The target is a T9SS type A sorting domain-containing protein from Bacteroidota, and the sequence here may be just one domain of it. The modeled binding site spans several strands and an adjoining loop.

Target sequence: MANSNLLISGSKPKNTVPELYTRTINIDNSVQVYPNPVTNNKFIVQFNQLEQGNYTIQLIDVAGRPVLQKQVNVSGDNQTQDINVNALSARGVYLVKVTDHNKKSVFSTKIVVQ

The binder starts as this 122-residue nanobody: QVQLQESGGGLVQAGGSLRLSCAASGNISGILYAGWYRQAPGKERELVAGIFSDGSTVYADSVKGRFTISRDNAKNTVYLQMNSLKPEDTAVYYCAVFPDVDKYPPDDFHYWGQGTQVTVSS

Backbone model:
């Protein structure tokens, strides 16, 4: 592996300068989304030791409309889910939301689809 | 659970200004995205302006240069400064937020305010 800087890579949309986000990267690691920007019509949702169960990944436009939805069964280990955005009619900014089976949100972020 | 309180609407003459506020309260860790939307009678709701936690913004073409969205993270409050108002800006204005969630999330996808009327007279 050519690069082993795993502790510092911030993947959060809040990485504009607050010290708390750079220090706490290793604490908030249960869900990660990459790449951002999305440049090849695909992004990955990575689950890191999130509680086992059924989850829903939603992509939401800025009008508040869900435009893509994927259910995933999380085993409790590390796992990934590919999300294809080929069918989106518009490029731009979207919100990603992950919810558990009780519709409780466990993660959200901004992505840019290019 | 998150509650939104909109304020700042009212009646104003064309060319005037208003400042809308949207204060978020309740079980919220922060705001990932907030938007102002409007709906005139007989029309669909449209995005007016939105602001993300990283400070980036979006605006409808019809309001660019006249309206400014901003936020005060310490107060969990989002503002819409509306300048050079036109009769065409007359609508009910709604605030919506998409929180930056923790493990005890809100009920659903987006939280919406109940709306504040803006009326611009000629």
């Amino acid at each position: 592996m050519a690069n082993s800087n795993l502790l510092i890579s911030g993947s959060k949309p809040k990485n504009t300068v607050p010290e708390l986000y750079t220090r706490t990267i290793n604490i908030d690691n249960s869900v990660q989304v990459y790449p951002n920007p999305v440049t090849n019509n695909k992004f990955i949702v990575q689950f890191n030791q999130l509680e086992q169960g059924n989850y829903t990944i939603q992509l939401i436009d800025v009008a508040g409309r869900p435009v893509l939805q994927k259910q995933v069964n999380v085993s409790g280990d590390n796992q990934t889910q590919d999300i294809n955005v080929n069918a989106l009619s518009a490029r731009g900014v979207y919100l990603v939301k992950v919810t558990d089976h009780n519709k409780k949100s466990v993660f959200s972020t901004k992505i840019v689809v290019q | 659970q998150v509650q939104l309180q909109e304020s700042g609407g009212g009646l104003v003459q064309a060319g005037g200004s208003l400042r809308l506020s949207c204060a978020a309260s309740g079980n919220i860790s922060g705001i990932l995205y907030a938007g102002w939307y409007r709906q005139a009678p007989g029309k669909e709701r449209e995005l007016v302006a939105g602001i993300f936690s990283d400070g980036s913004t979006v605006y409808a073409d019809s309001v660019k240069g006249r309206f400014t969205i901003s936020r005060d993270n310490a107060k969990n409050t989002v503002y819409l400064q509306m300048n050079s108002l036109k009769p065409e800006d007359t609508a009910v204005y709604y605030c919506a937020v998409f929180p930056d969630v923790d493990k005890y999330p809100p009920d659903d996808f987006h939280y919406w305010g109940q709306g504040t009327q803006v009326t611009v007279s000629s």

Residues are numbered sequentially along each chain, without an antibody scheme. Every structure and every effect on binding comes from computation, not experiment. Each variant is made from the best design so far, called the parent, and compared with it.

## Variant 1: position 108

Binder Asp108, in the CDR3 loop, changes to Ile. Its original contacts are unknown because the starting design cannot be placed reliably on the target. Owing to this mutation, the predicted complex weakens. Placement remains uncertain, so contacts offer no explanation, and Asp108 stays.

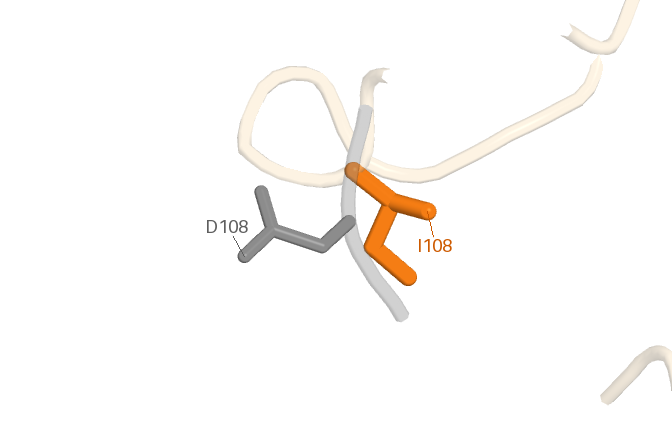
Asp108 to Ile, with the old side chain gray and the new one orange; target residues, blue in other close-ups, are too distant to appear. Each close-up shows one of several predicted models, with close polar atoms joined by dashes; the text goes by what most predictions agree on, which may be fewer bonds.

## Variant 2: position 109

Binder Phe109, whose partners are likewise unknown, becomes Tyr. Modeling suggests that the added hydroxyl loosens binding. There is again no dependable structure to interpret, and the parent stays.

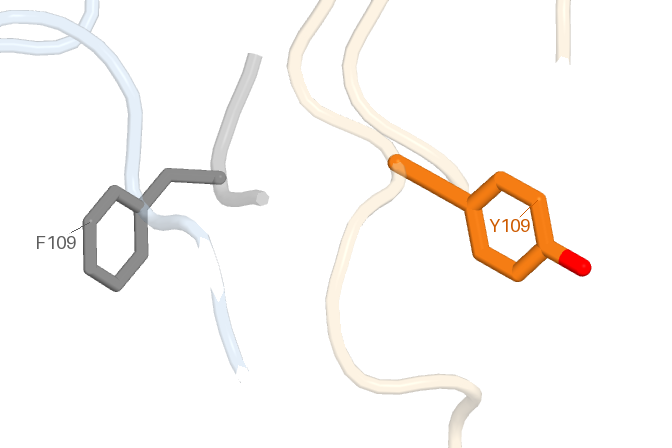
Phe109 to Tyr, with no target residue near enough to draw.

## Variant 3: position 103

Lys103 to Asp reverses a CDR3 charge that has no established partner. With it in place, predicted binding rises sharply, and this becomes the parent. The binder now has a credible placement, with Asp103 against target Lys104. An acid probably suits this lysine-rich stretch, which could have repelled the old side chain.

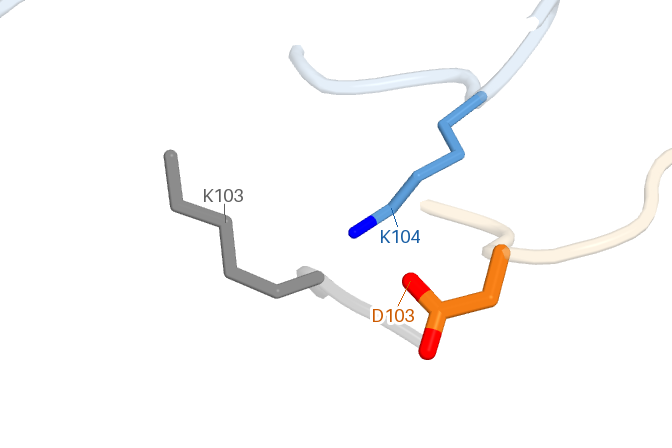
Binder Lys103 to Asp, beside target Lys104.

## Variant 4: position 100

Binder Asp100, which makes a backbone hydrogen bond to target Ser108, becomes Leu. The mutation is predicted to disfavor binding and is dropped. That bond survives, but binder Pro99, Asp103 and Phe109 lose contacts with target Lys97, Lys104 and Thr99, respectively. Asp100 may therefore help shape CDR3.

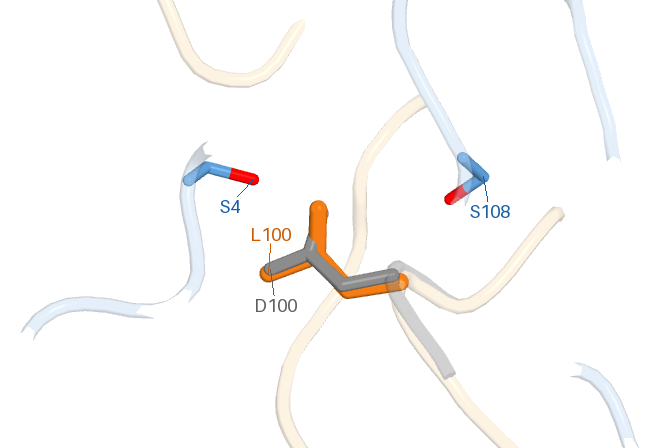
Asp100 to Leu, with target Ser4 and Ser108.

## Variant 5: positions 56 and 110

Ser56 to Phe in CDR2 accompanies His110 to Phe in CDR3. The serine hydrogen-bonds to target Lys110, while the histidine only grazes target Ile60, Val62, Gly64 and Leu95. Calculations indicate that the pair favors complex formation, and both carry forward.

Phe56 rests on target Val93, and Phe110 on target Ile60, Gly64 and Leu95. Covering this nonpolar surface plausibly outweighs losing the hydrogen bond and binder Phe109's contact with target Thr99, though neither mutation can take sole credit.

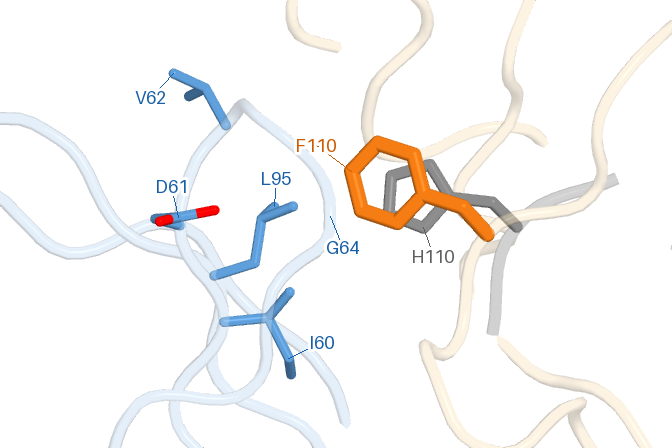
His110 to Phe, near target Ile60, Val62, Gly64 and Leu95.

## Variant 6: position 110

Phe110 to Asn removes the ring lying on target Ile60, Gly64 and Leu95. The resulting binder is expected to grip less firmly, so Phe110 stays. Asn110 merely brushes target Gly64, suggesting that a small polar side chain cannot cover this patch.

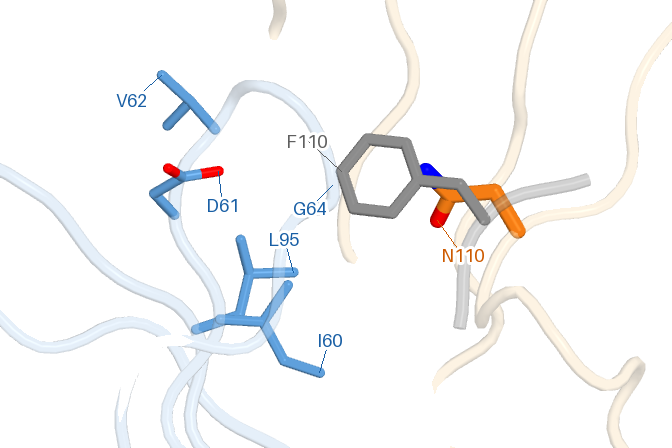
Phe110 to Asn, near target Ile60, Gly64 and Leu95.

## Variant 7: positions 99 and 110

Binder Pro99, whose backbone hydrogen-bonds to target Lys97, becomes Gly, and Phe110, on the nonpolar patch, becomes Tyr. Owing to these mutations, the modeled complex weakens, and neither is kept.

Gly99's backbone bonds to target Ser108 instead. Tyr110 contacts target Ala63, Gly64 and Leu95 and hydrogen-bonds to the target backbone at Asp61 and Val62. However, binder Tyr33 leaves target Val62, and binder Phe109 leaves target Lys97. Lost packing or glycine's flexibility may outweigh the new bonds.

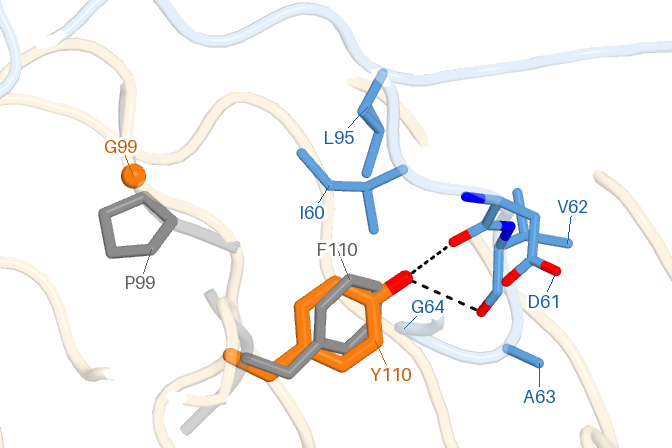
Phe110 to Tyr and Pro99 to Gly, with target Ile60 through Gly64 and Leu95.

## Variant 8: positions 105 and 107

Pro105 to Ile comes with Asp107 to Phe, both in CDR3. The proline lightly touches target Lys97, Thr99 and Lys103, and the aspartate skims target Pro66. The modeled complex suggests that the pair loosens binding, so the parent stays.

Ile105 meets target Thr99, but Phe107 finds no lasting partner. Binder Asp103 and Phe109 lose target Lys104 and Lys97, respectively, perhaps because the loop rearranges.

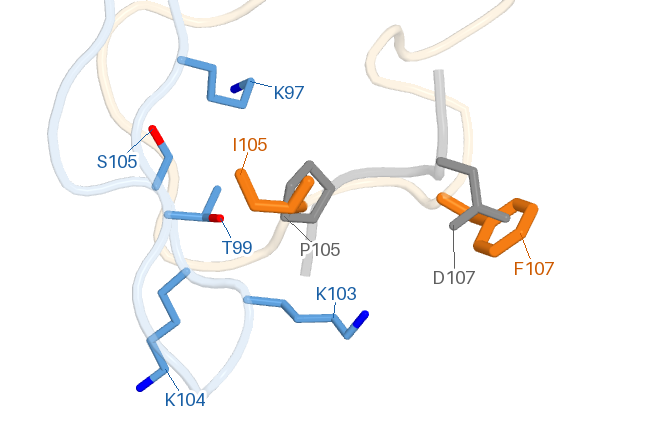
Pro105 to Ile and Asp107 to Phe, with target Lys97, Thr99 and Lys103 through Ser105.

## Variant 9: positions 52 and 108

Phe52 to Thr in CDR2 joins Asp108 to Asn in CDR3. The ring lies against target Val62, Val93, Leu95 and Lys110, whereas the aspartate just reaches target Ile60, Gly64 and Pro66. With both in place, predicted binding falls steeply, and they are discarded. No reliable placement remains. Losing the ring is a plausible cause, but it is not tested alone.

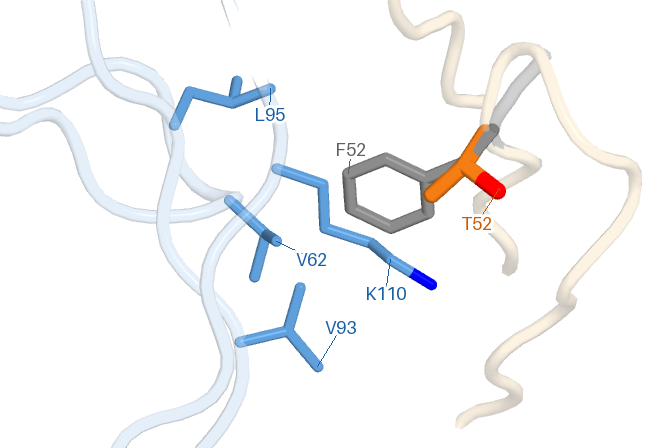
Phe52 to Thr, overlaid on the parent complex near target Val62, Val93, Leu95 and Lys110.

## Variant 10: positions 52 and 100

Binder Phe52, with those same four partners, becomes Gln, and Asp100, backbone-bonded to target Ser108, becomes Val. The combination is predicted to strongly disfavor binding and is dropped. The binder's position is again uncertain. Both could contribute, since glutamine offers less nonpolar surface and replacing Asp100 with Leu was already unfavorable.

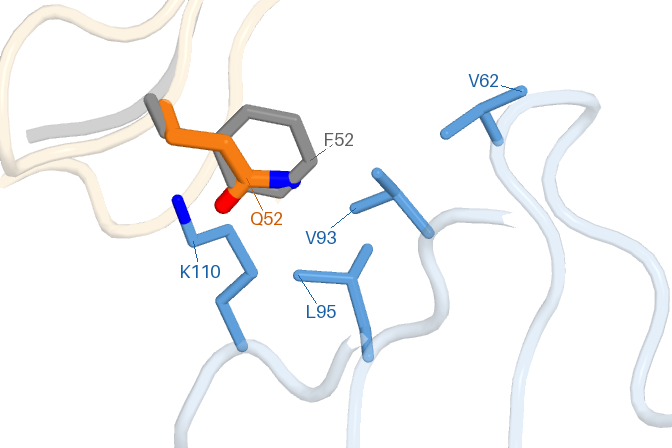
Phe52 to Gln, overlaid on the parent complex near target Val62, Val93, Leu95 and Lys110.

## Variant 11: positions 98 and 110

Phe98 to Met and Phe110 to His alter two CDR3 rings that share target Ile60 and Leu95. The first also contacts target Lys97 and Ser108, the second target Gly64. Calculations indicate that the pair greatly disfavors complex formation, so both phenylalanines stay. Met98 retains only target Ile60 and Leu95, and His110 only Gly64, which likely leaves the patch poorly covered.

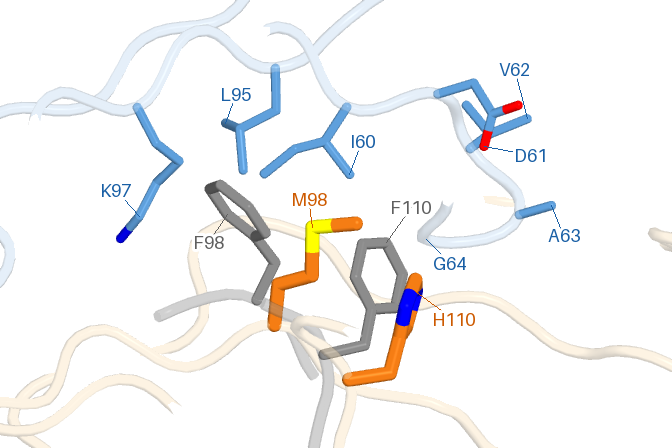
Phe98 to Met and Phe110 to His, with target Ile60 through Gly64, Leu95 and Lys97.

## Variant 12: positions 52 and 100

Binder Phe52, spanning target Val62, Val93, Leu95 and Lys110, becomes Trp, while Asp100, bonded to target Ser108, becomes Ile. This yields a binder expected to grip far less firmly, and it is set aside.

Trp52 misses target Leu95, and Ile100 has no stable contact. Binder Tyr104 gains target Ser105, but binder Tyr33 loses target Val62. The larger ring may fit poorly, although its effect cannot be separated from that of Ile100.

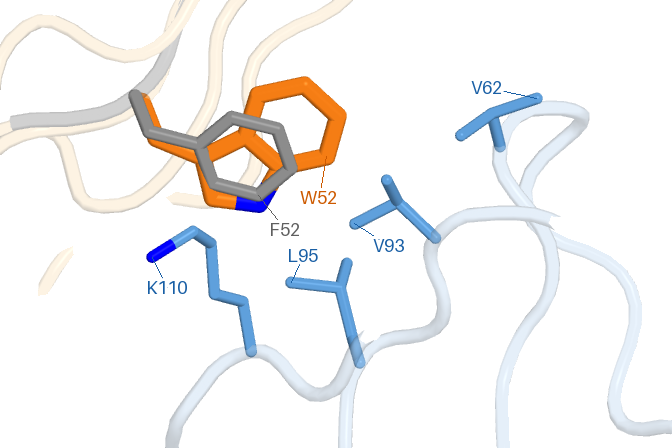
Phe52 to Trp, with target Val62, Val93, Leu95 and Lys110.

## Variant 13: positions 104 and 110

Binder Tyr104, which pairs backbone to backbone with target Lys103, becomes Lys, and Phe110, on the nonpolar patch, becomes Ile. Owing to the pair, the predicted complex weakens greatly, and the parent stays. With no trustworthy placement, repulsion from target lysines and lost ring packing are only possible explanations.

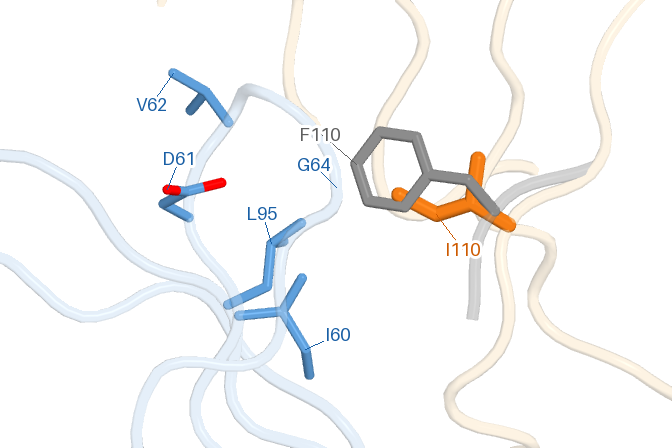
Phe110 to Ile, overlaid on the parent complex near target Ile60, Gly64 and Leu95.

## Variant 14: positions 52 and 98

Phe52 to Tyr and Phe98 to Val change two binder rings whose contacts overlap at target Leu95. The modeled complex suggests much looser binding, and neither is kept. The binder sits differently, with Tyr52 on target Gly92 and Val93, and Val98 on target Lys110. The original rings may together set its orientation.

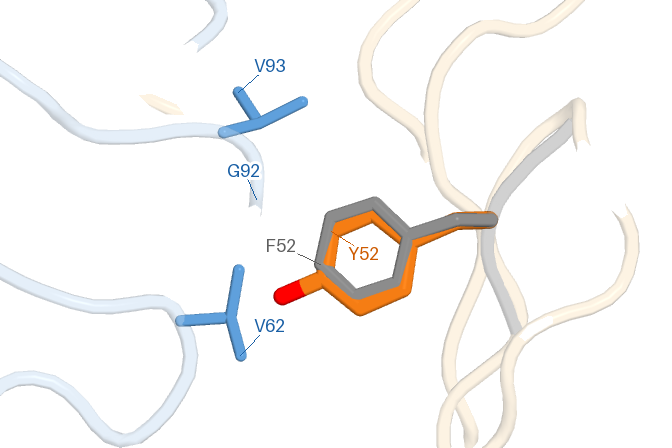
Phe52 to Tyr, with target Val62, Gly92 and Val93.

## Variant 15: positions 33 and 109

Tyr33 to Trp in CDR1 accompanies Phe109 to Leu in CDR3. The tyrosine contacts target Val62 and Leu95, and the phenylalanine target Gln58, Ile60 and Lys97. With both in place, predicted binding rises, making this the parent.

Trp33 keeps the same partners, Leu109 meets target Ile60 and Pro66, and binder Phe56 gains target Lys110. A broader ring and a smaller nonpolar side chain may fit more snugly, but their separate contributions are unknown.

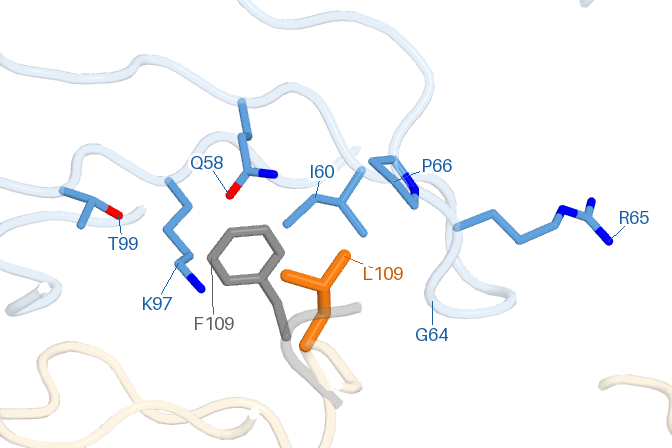
Phe109 to Leu, near target Gln58, Ile60, Pro66 and Lys97.

## Variant 16: position 110

Binder Phe110, now against target Val62, Ala63, Gly64 and Leu95, becomes Ala. This is predicted to strongly disfavor binding and is dropped. Ala110 holds no steady contact and the binder shifts: its Tyr37 gains target Ala63, while its Phe56 and Phe98 lose target Lys110 and Ser108, respectively. The ring therefore seems to brace the wider interface.

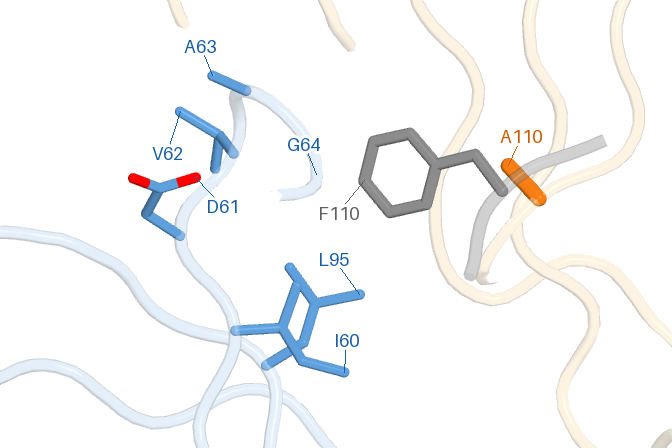
Phe110 to Ala, with target Ile60 through Gly64 and Leu95.

## Variant 17: positions 32 and 110

Leu32 to Trp in CDR1 joins Phe110 to Val in CDR3. The leucine lies on target Leu95, Ser108 and Thr109, and the ring on target Val62 through Gly64 and Leu95. The resulting binder is expected to grip far less firmly, so the parent stays. It cannot be placed reliably; Trp32 might crowd the strands while Val110 leaves a gap.

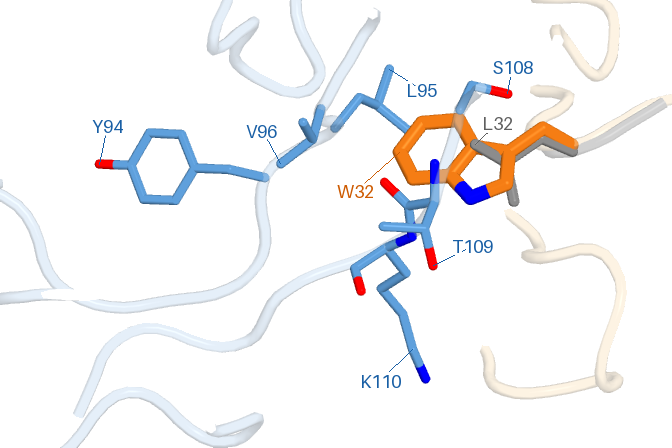
Leu32 to Trp, overlaid on the parent complex near target Leu95, Ser108 and Thr109.

## What the predictions favor

The best design is variant 15, predicted to bind far better than the start. It carries Tyr33 to Trp, Ser56 to Phe, Lys103 to Asp, Phe109 to Leu and His110 to Phe.

Final sequence: QVQLQESGGGLVQAGGSLRLSCAASGNISGILWAGWYRQAPGKERELVAGIFSDGFTVYADSVKGRFTISRDNAKNTVYLQMNSLKPEDTAVYYCAVFPDVDDYPPDDLFYWGQGTQVTVSS

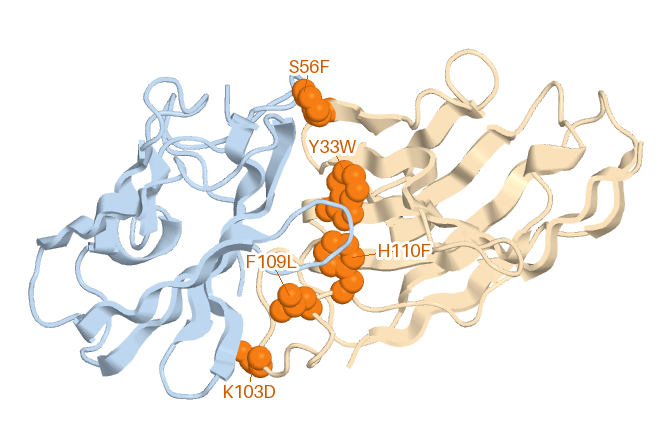
The final complex, with the target pale blue, the binder pale orange and the mutated side chains as orange spheres.

The predictions favor close hydrophobic coverage of target Ile60, Val62, Val93 and Leu95. The binder supplies it with rings at Trp33, Phe52, Phe56, Phe98 and Phe110, supported by Leu32, Leu47 and Leu109. The evidence is clearest for Phe110, since Phe52 and Phe98 change only alongside other mutations.

Around that core, the models favor acids facing lysines: binder Asp103 meets target Lys104, and the untested binder Asp54 forms a salt bridge with target Lys110. Binder Asp100 and Asp102 add backbone hydrogen bonds to target Ser108 and Ser105, respectively.

The predictions argue against shrinking the central phenylalanines or making them polar, restoring lysine at binder position 103, and putting hydrophobic residues in place of binder Asp100 or Asp108. Added bulk appears useful where it meets nonpolar target surface and preserves most neighboring contacts.